# Shaping a nanobody against an Acinetobacter diguanylate cyclase

The target is a diguanylate cyclase from Acinetobacter.

Target sequence: MEKKISTNNIFSILLIDIDFFKRVNDTYGHEQGDLVLKYVAEIMQKNFRKNDVCCRYGGEEFIVLISNVSKNEAYQSAERFRQAIEQQFIENVGHITVSIGIAEWPKSSKDISEVFRIADKYLYEAKNSGRNCIRY

Starting nanobody, numbered sequentially along the chain: QVQLQESGGGLVQAGGSLRLSCVASGRPISNDFMVWFRQAPGKERKFVAAILRGQTQYAESVKGRFTISRDNAKNTVHLQMNSLKPEDTAVYYCHSLDLKTFEEYWGKGTQVTVSS

Co-folded model of the target and the binder:
């Protein structure tokens, strides 16, 4: 029996940047910056499913891949994560925030590389619109 | 710059197995988003499986039958295809995406034909 899976062949990607991370390193040193990165990763693991792909792919840049979830559904998880980051106090640093861009394959583009570029564009827009927010 | 070369395709009876390999040269692909796609004649290219580091995702039509894996020492990604069906007949393409630049690279593809 042939099974149509067009709606089940989707995933959403979140590109996540820690706002003003260079300032954290410049002000408090790289050891404190490394602790912030570990803290963000811990909150990420608590806020996303075990089967979600969660990876740090740059110095302060993180990616989440969520299978079988539209970007509207991914937004809910991303917002929960953004709020969890914002609400936690980090000793010596205070509060930090993240900015997030979201895109959905294949709806945003049938080309996976373009989906990543679209998510990156939204991340850039989040950062330019005041940070500590999500664009999608 | 990455060059990708697929191998392991061929003709197989339904129910059989094939193992595809995608060998990369130019630079390490251990941190790339690696994807297998397939394309049947006259059809759109479709997602099959992806791996990012140790985490994998699969199209629903292949889940449980196909396994994507990575051998970083050989700069190679594999697709183990079990319980093959005629519907799996396609050219299979290896795709890498550099997460730092979002540049993508494609192999030339390898033909898989599953006879009933």
């Amino acid at each position: 029996m042939e099974k149509k899976i067009s709606t089940n062949n989707i995933f959403s990607i979140l590109l996540i940047d820690i706002d003003f991370f260079k300032r954290v390193n410049d002000t408090y040193g790289h050891e404190q910056g490394d602790l912030v990165l570990k803290y963000v990763a811990e909150i990420m693991q608590k806020n996303f499913r075990k089967n979600d792909v969660c990876c740090r792919y740059g110095g302060e840049e993180f990616i989440v891949l969520i299978s079988n979830v539209s970007k509207n559904e991914a937004y809910q998880s991303a917002e929960r994560f953004r709020q969890a980051i914002e609400q936690q106090f980090i000793e010596n640093v205070g509060h930090i925030t993240v900015s997030i861009g979201i895109a959905e394959w294949p709806k945003s583009s049938k080309d996976i590389s373009e989906v990543f570029r679209i998510a990156d564009k939204y991340l850039y827009e989040a950062k330019n619109s005041g940070r500590n927010c999500i664009r999608y | 710059q990455v060059q990708l070369q697929e191998s392991g395709g061929g003709l197989v009876q339904a129910g059989g197995s094939l193992r595809l390999s995608c060998v990369a040269s130019g630079r390490p692909i251990s941190n790339d988003f690696m994807v297998w796609f397939r394309q049947a004649p006259g059809k759109e290219r479709k997602f099959v499986a992806a791996i990012l580091r140790g985490q994998t995702q699969y199209a629903e039509s292949v889940k449980g039958r196909f396994t994507i894996s990575r051998d970083n020492a050989k700069n190679t990604v594999h697709l183990q295809m079990n319980s093959l069906k005629p519907e799996d007949t396609a050219v299979y393409y290896c795709h890498s995406l550099d997460l730092k630049t979002f540049e993508e690279y494609w192999g030339k593809g390898t033909q898989v034909t599953v006879s009933s």

Every structure and outcome here is a computed prediction, and none comes from a binding measurement.

## CDR2 and the target's strands

Round 1 applies Arg53Phe + Gln55Phe + Leu97Gln to the starting nanobody, our first baseline, and is predicted to diminish binding sharply. In the baseline, binder Arg53 rests against target Cys55, binder Gln55 hydrogen-bonds to the target backbone at Asp52 and Cys54, and binder Leu97 meets target Ser113 and Phe116. The variant cannot be placed reliably on the target, and no single edit can take the blame.

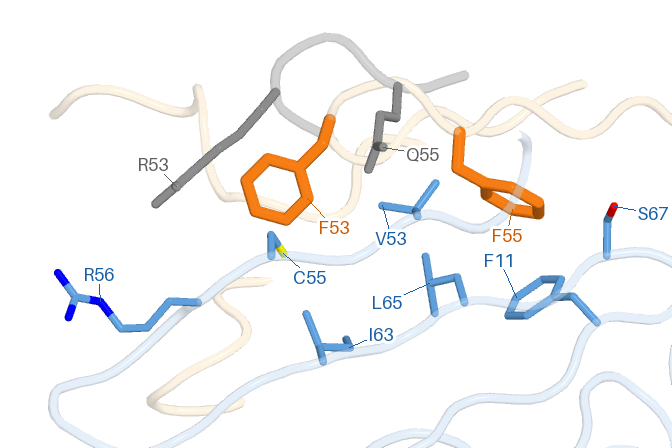
Binder edits Gln55Phe and Arg53Phe, with old side chains in gray, new ones in orange, and target residues including Val53, Cys55 and Arg56 in blue. Each close-up shows one of several predicted models, with close polar atoms joined by dashes; only those that persist from model to model count as bonds in the text.

Round 2 tries Leu52Trp, and the predicted effect is strongly negative. The binder's leucine lies against target Val53 and Cys55, whereas tryptophan contacts target Ile63 instead. Neighboring binder Arg53 also loses touch with target Cys55. New contacts appear elsewhere, but the large ring probably disturbs the way CDR2 sits on this strand.

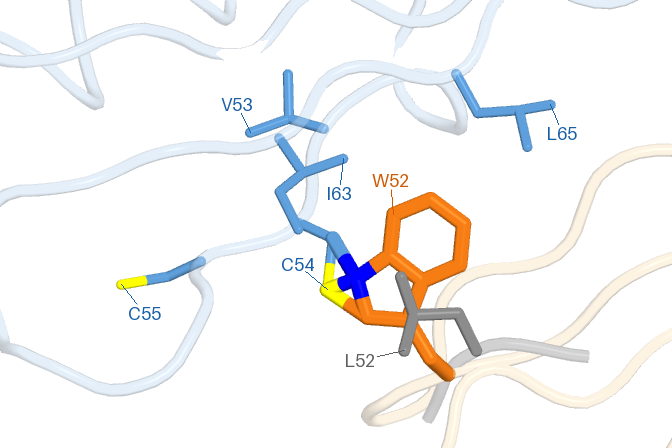
Binder edit Leu52Trp beside target Val53, Cys55 and Ile63.

## CDR3 and the helix around target Phe116

Leu97Gln on its own, in round 3, is computed to be unfavorable. Like leucine, the binder's new glutamine touches target Ser113 and Phe116, and it adds a hydrogen bond to the serine's backbone. Meanwhile, binder Asp-like neighbor Glu104 loses its hydrogen bond to that serine. A likely reading is that the new bond does not repay the cost of taking an amide out of water and setting it beside an aromatic ring.

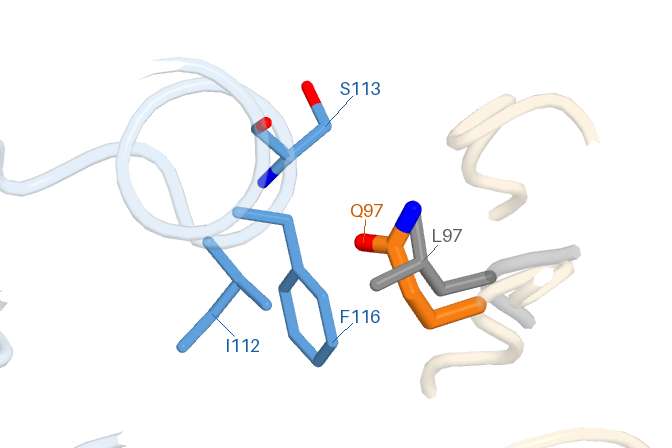
Binder edit Leu97Gln with target Ile112, Ser113 and Phe116.

Round 4 puts a charge at the same position with Leu97Arg, which is expected to hurt badly. The baseline's leucine sits against target Ser113 and Phe116, but the variant yields no dependable model of the complex. Presumably a long, charged side chain suits this nonpolar spot even less than glutamine does.

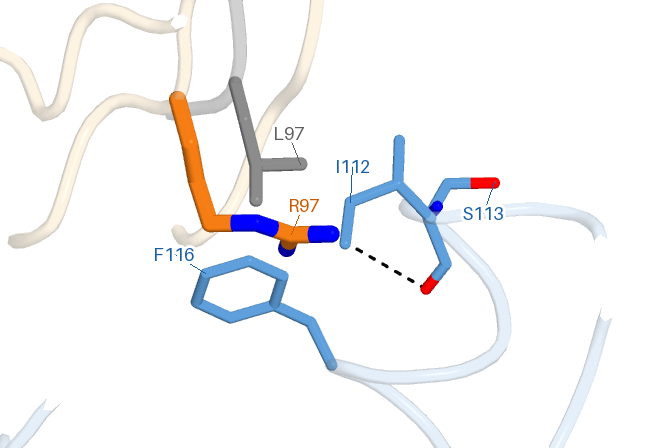
Binder edit Leu97Arg near target Ile112, Ser113 and Phe116.

In round 5, Phe33Tyr + Leu97Ser + Leu99Ile is far inferior by the score. All three original binder residues touch target Phe116, with the CDR1 phenylalanine also reaching target Leu65 and Ile112, and binder Leu99 reaching target Tyr57. The variant's placement is too uncertain to show what replaces those contacts. Another polar residue at binder position 97 is a plausible contributor, though the edits cannot be separated.

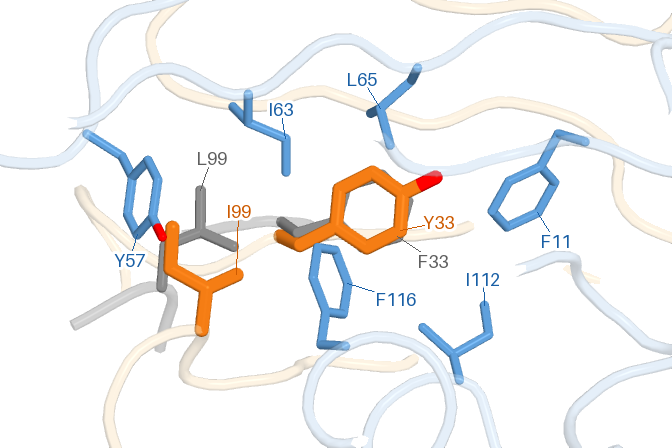
Binder edits Phe33Tyr and Leu99Ile among target Tyr57, Leu65, Ile112 and Phe116.

Phe102Asn, the edit in round 6, is predicted to diminish binding. Binder Phe102 lies along the helix over target Phe116, Arg117 and Asp120, while its backbone hydrogen-bonds to the arginine. Asparagine exchanges all of this for a hydrogen bond to the backbone of target Ser113. The small amide seems a poor substitute for the broad face of a ring.

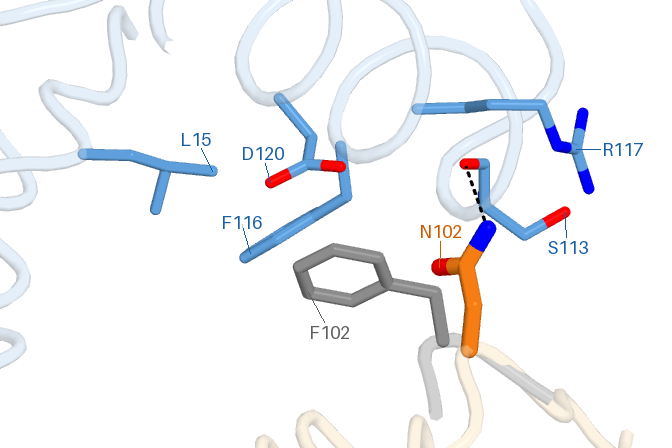
Binder edit Phe102Asn alongside target Ser113, Phe116, Arg117 and Asp120.

## The rim and the patch around target Leu65

Round 7 makes Ala59Leu, and the predicted effect is neutral. Binder Ala59 only grazes target Asn9, and leucine does the same. Extra hydrophobic bulk apparently offers little where there is so little surface to meet, and the baseline keeps its alanine.

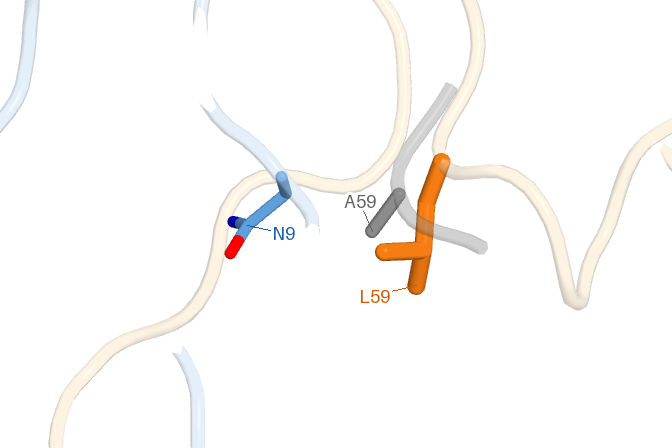
Binder edit Ala59Leu near target Asn9.

Round 8 combines Phe33Tyr + Gln55Asn + Glu103Arg and is computed to be unfavorable. Binder Tyr33 still meets target Leu65 and Phe116 but loses target Ile112. Binder Asn55, a carbon shorter than glutamine, stays against target Val53 without the hydrogen bonds to the target backbone. Binder position 103 hardly reaches target Arg117 with either charge. The lost contacts could explain the result, but their separate effects are unknown.

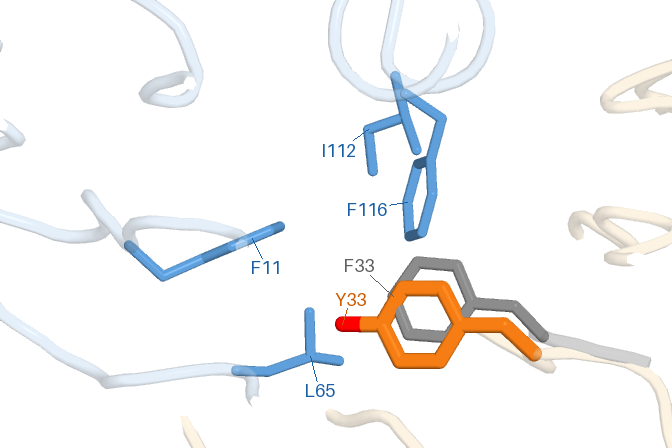
Binder edit Phe33Tyr with target Phe11, Leu65, Ile112 and Phe116.

With Phe33Lys in round 9, the predicted effect is heavily negative. The binder's phenylalanine occupies a greasy patch formed by target Leu65, Ile112 and Phe116. No trustworthy arrangement emerges for the lysine variant, but burying a charge among those side chains would be expected to carry a high cost.

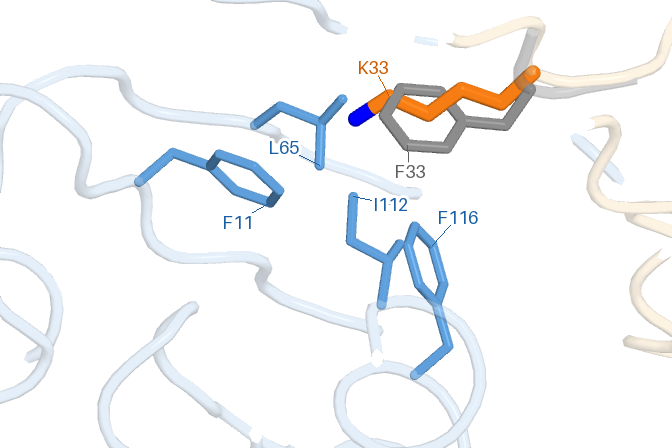
Binder edit Phe33Lys, with the variant overlaid on the baseline's pose, near target Phe11, Leu65, Ile112 and Phe116.

## Along the target from Asp111 to Asp120

Round 10 brings Arg53Lys + Ala59Ile + Phe102Val, a set predicted to diminish binding greatly. The two CDR2 replacements keep much the same contacts as before. Binder Val102 touches target Ser113 and Arg117 and retains the backbone hydrogen bond, but no longer covers target Phe116 or Asp120.

The losses spread further: binder Glu44 gives up its salt bridge to target Lys110, binder Phe47 leaves target Trp105, and binder Leu52 leaves target Val53. Removing the ring may contribute, as round 6 suggests, although this round does not isolate it.

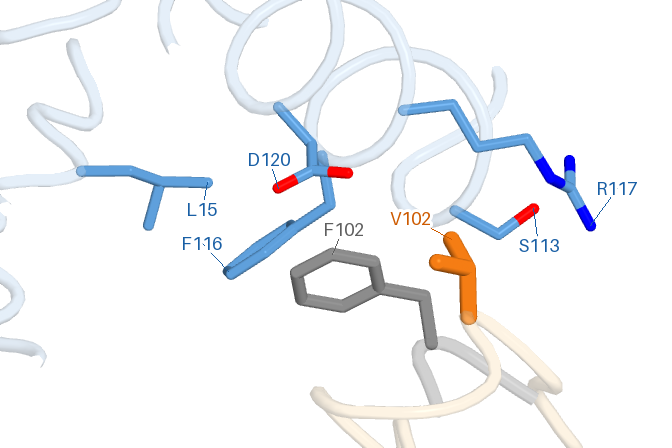
Binder edit Phe102Val beside target Ser113, Phe116, Arg117 and Asp120.

Round 11 shortens an acidic CDR3 side chain with Glu104Asp and is predicted to boost binding. Binder Glu104 touches and hydrogen-bonds to target Ser113, close to the like charge of target Asp111. Aspartate still touches the serine, loses the hydrogen bond and remains near that negative charge, so the contacts do not explain the gain. The edit is carried forward into a new baseline.

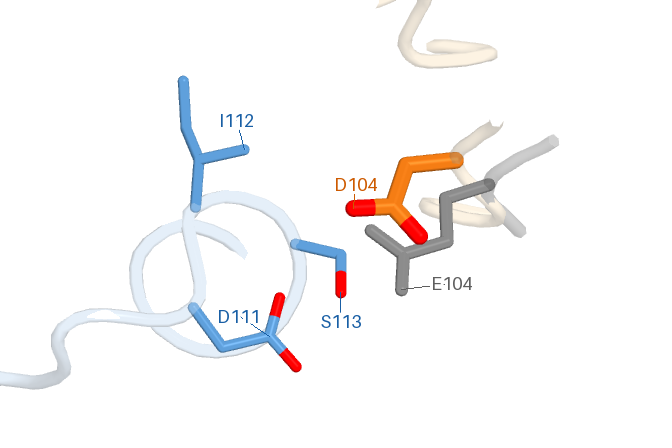
Binder edit Glu104Asp with target Asp111, Ile112 and Ser113.

## Across the face from target Phe11 to Phe116

Gln57Ile, in round 12, is computed to be favorable. In the current baseline, binder Gln57 lies against target Val53, Leu65 and Ser67. It also hydrogen-bonds to the backbone of target Asn51, Leu65 and Ser67, and to the serine's side chain. Isoleucine forms none of those bonds and settles against target Phe11 and Ser67, while binder Phe33 also gains contact with target Phe11.

A compact, branched side chain may fit here at less cost than a flexible amide, whose hydrogen bonds largely replace ones it had with water. Gln57Ile joins Glu104Asp in the baseline.

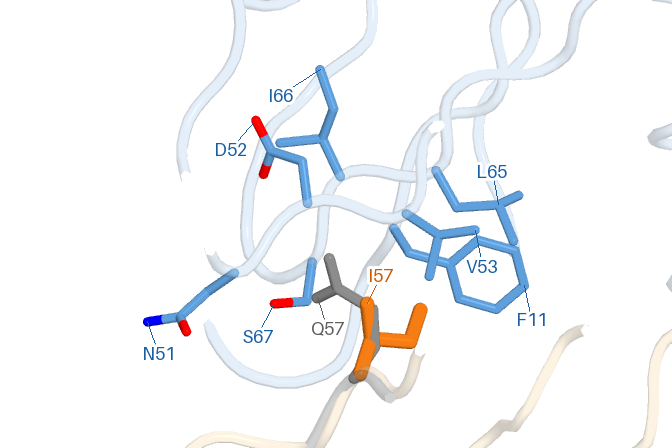
Binder edit Gln57Ile among target Phe11, Asn51, Val53, Leu65 and Ser67.

Round 13 introduces Phe33Leu + Thr56Ser + Phe102Tyr, which together are expected to help. Binder Leu33 keeps target Leu65 and Phe116 but releases target Phe11 and Ile112. Binder position 56 only skims target Asn51 and Val53, before and after. Binder Tyr102 preserves the phenylalanine's contacts along the helix and adds a hydrogen bond to target Asp120.

In CDR2, binder Gln55 now also rests on target Cys54, and binder Ile57 gains target Asp52 and Leu65. A tyrosine hydroxyl paired with a carboxylate is an appealing explanation, but the credit belongs to the set. All three edits enter the baseline.

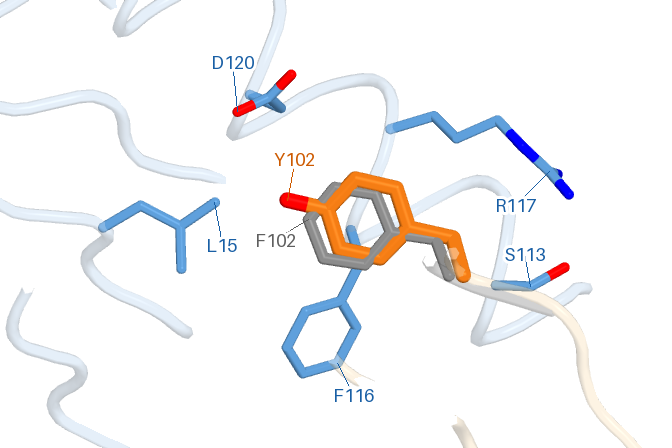
Binder edit Phe102Tyr alongside target Phe116, Arg117 and Asp120.

## The target backbone from Asn51 to Cys54

In round 14, Gln55Val is computed to be highly unfavorable. Binder Gln55 contacts target Val53 and Cys54 and hydrogen-bonds to the cysteine's backbone. Valine retains only the contact with target Val53, and binder Ile57 shifts from target Phe11 toward that same residue. The short, nonpolar side chain probably leaves a backbone group on the target without a partner.

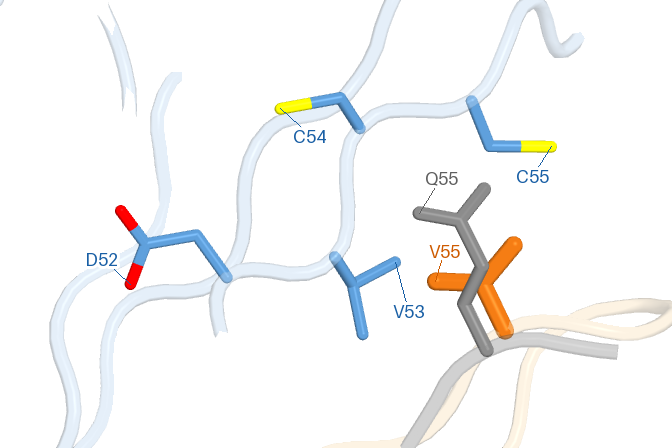
Binder edit Gln55Val next to target Asp52, Val53, Cys54 and Cys55.

Round 15 tests the longer Gln55Leu, which is also expected to hurt severely. The binder's leucine touches target Val53 but loses both the packing and the hydrogen bond at target Cys54. Since added length brings no rescue, the missing polar tip looks like the more important difference from glutamine.

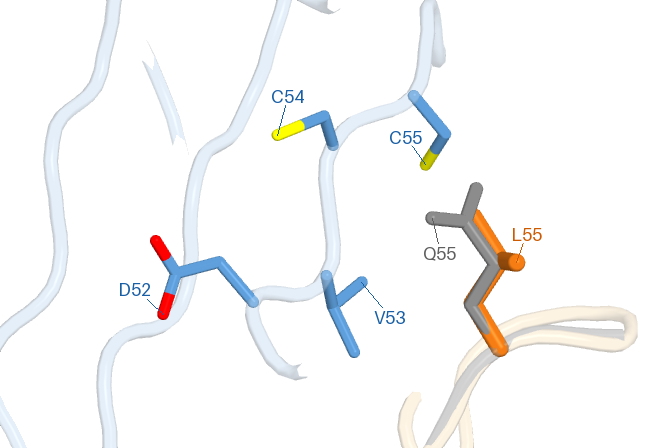
Binder edit Gln55Leu with target Asp52, Val53, Cys54 and Cys55.

Ile57Thr, in round 16, is about level with the baseline by the score. Binder Ile57 touches target Phe11, Asp52, Leu65 and Ser67. Threonine sits against target Val53 and Ser67, hydrogen-bonding to that serine and to the backbone of target Asn51. Elsewhere, binder Phe47 gains contact with target Ser67, and binder Glu60 loses a hydrogen bond to target Asn68.

Isoleucine and threonine both branch at the beta carbon, so shape may matter more here than hydrophobicity. The baseline keeps isoleucine.

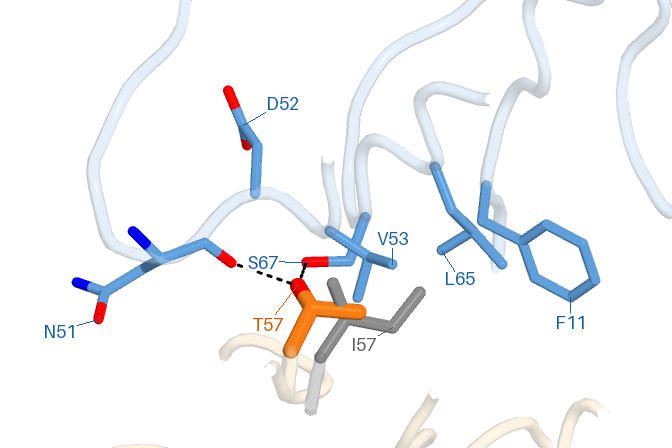
Binder edit Ile57Thr among target Phe11, Asn51, Val53 and Ser67.

Round 17 makes Gln55Glu and is predicted to leave binding essentially unchanged. The binder's glutamate packs less against target Cys54, but it keeps the hydrogen bond to that residue's backbone and the contact with target Val53. Binder Arg53 also picks up target Cys55. Set beside valine and leucine, this suggests that the position depends on a polar group able to reach the backbone. Glutamine stays in the baseline.

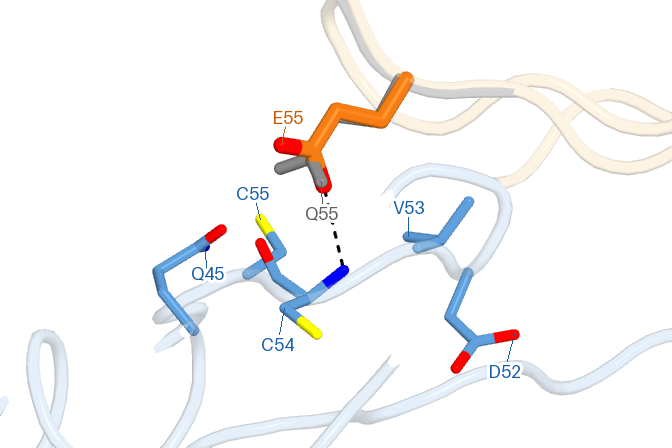
Binder edit Gln55Glu near target Gln45, Val53 and Cys54.

## Beside target Ser113

For Leu97Met in round 18, the predicted effect is negligible. Methionine meets target Ser113 and Phe116 just as the binder's leucine does, although binder Gln55 loses its packing against target Cys54. Unlike glutamine and arginine, methionine keeps this spot nonpolar, which is probably why it is tolerated. The edit is not carried forward.

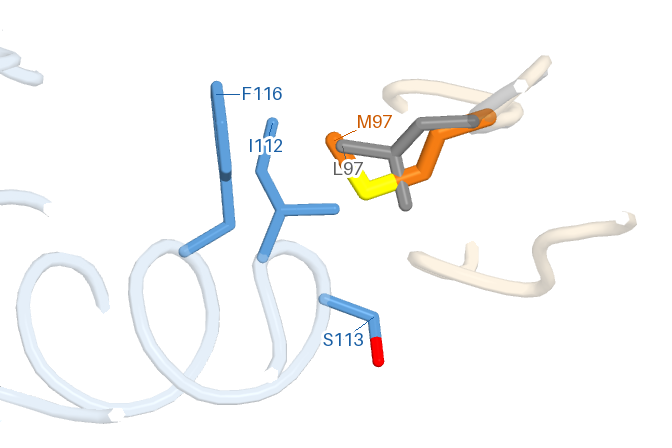
Binder edit Leu97Met with target Ile112, Ser113 and Phe116.

## The whole interface

The best design is the baseline established in round 13, carrying Phe33Leu + Thr56Ser + Gln57Ile + Phe102Tyr + Glu104Asp. It is far superior to the starting nanobody by the score, and its interface is modelled with confidence.

Final sequence: QVQLQESGGGLVQAGGSLRLSCVASGRPISNDLMVWFRQAPGKERKFVAAILRGQSIYAESVKGRFTISRDNAKNTVHLQMNSLKPEDTAVYYCHSLDLKTYEDYWGKGTQVTVSS

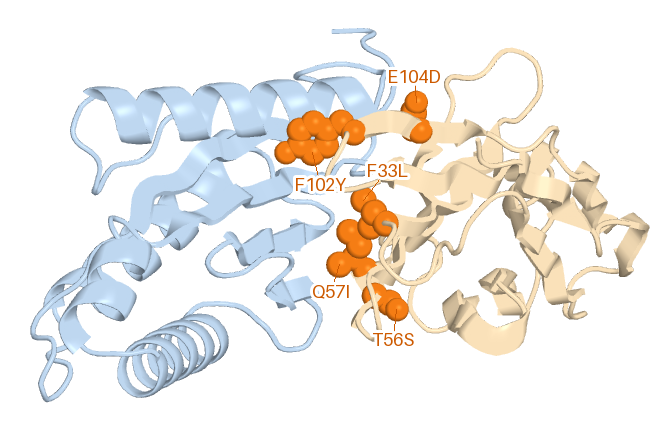
The whole final complex, with the target in pale blue, the binder in pale orange and the side chains that differ from the start as orange spheres.

The predictions favor a binder that covers the patch around target Leu65 and Phe116 with nonpolar side chains. Leucines at binder positions 33, 97 and 99 do this in the best design, and methionine is a comparable choice at 97. Along the helix, they favor an aromatic ring at binder position 102, where tyrosine can also hydrogen-bond to target Asp120. Aspartate is preferred to glutamate at binder position 104, for reasons the contacts leave open.

On the strand side, the predictions favor leucine over tryptophan at binder position 52, glutamine or glutamate at 55 to reach the backbone of target Cys54, and a compact, branched isoleucine or threonine at binder position 57. The unedited framework supports these contacts in the model, with binder Phe37 and Phe47 against target Trp105 and binder Glu44 paired with target Lys110.

The binder changes to avoid, by these predictions, are a positive charge at 33 or 97, a polar amide at 97, a bulky ring at 52, a purely nonpolar side chain at 55 and the loss of the ring at 102. Extra hydrogen bonds alone are a poor guide: the favored designs keep the target's hydrophobic patch covered while giving its exposed strand backbone a polar partner.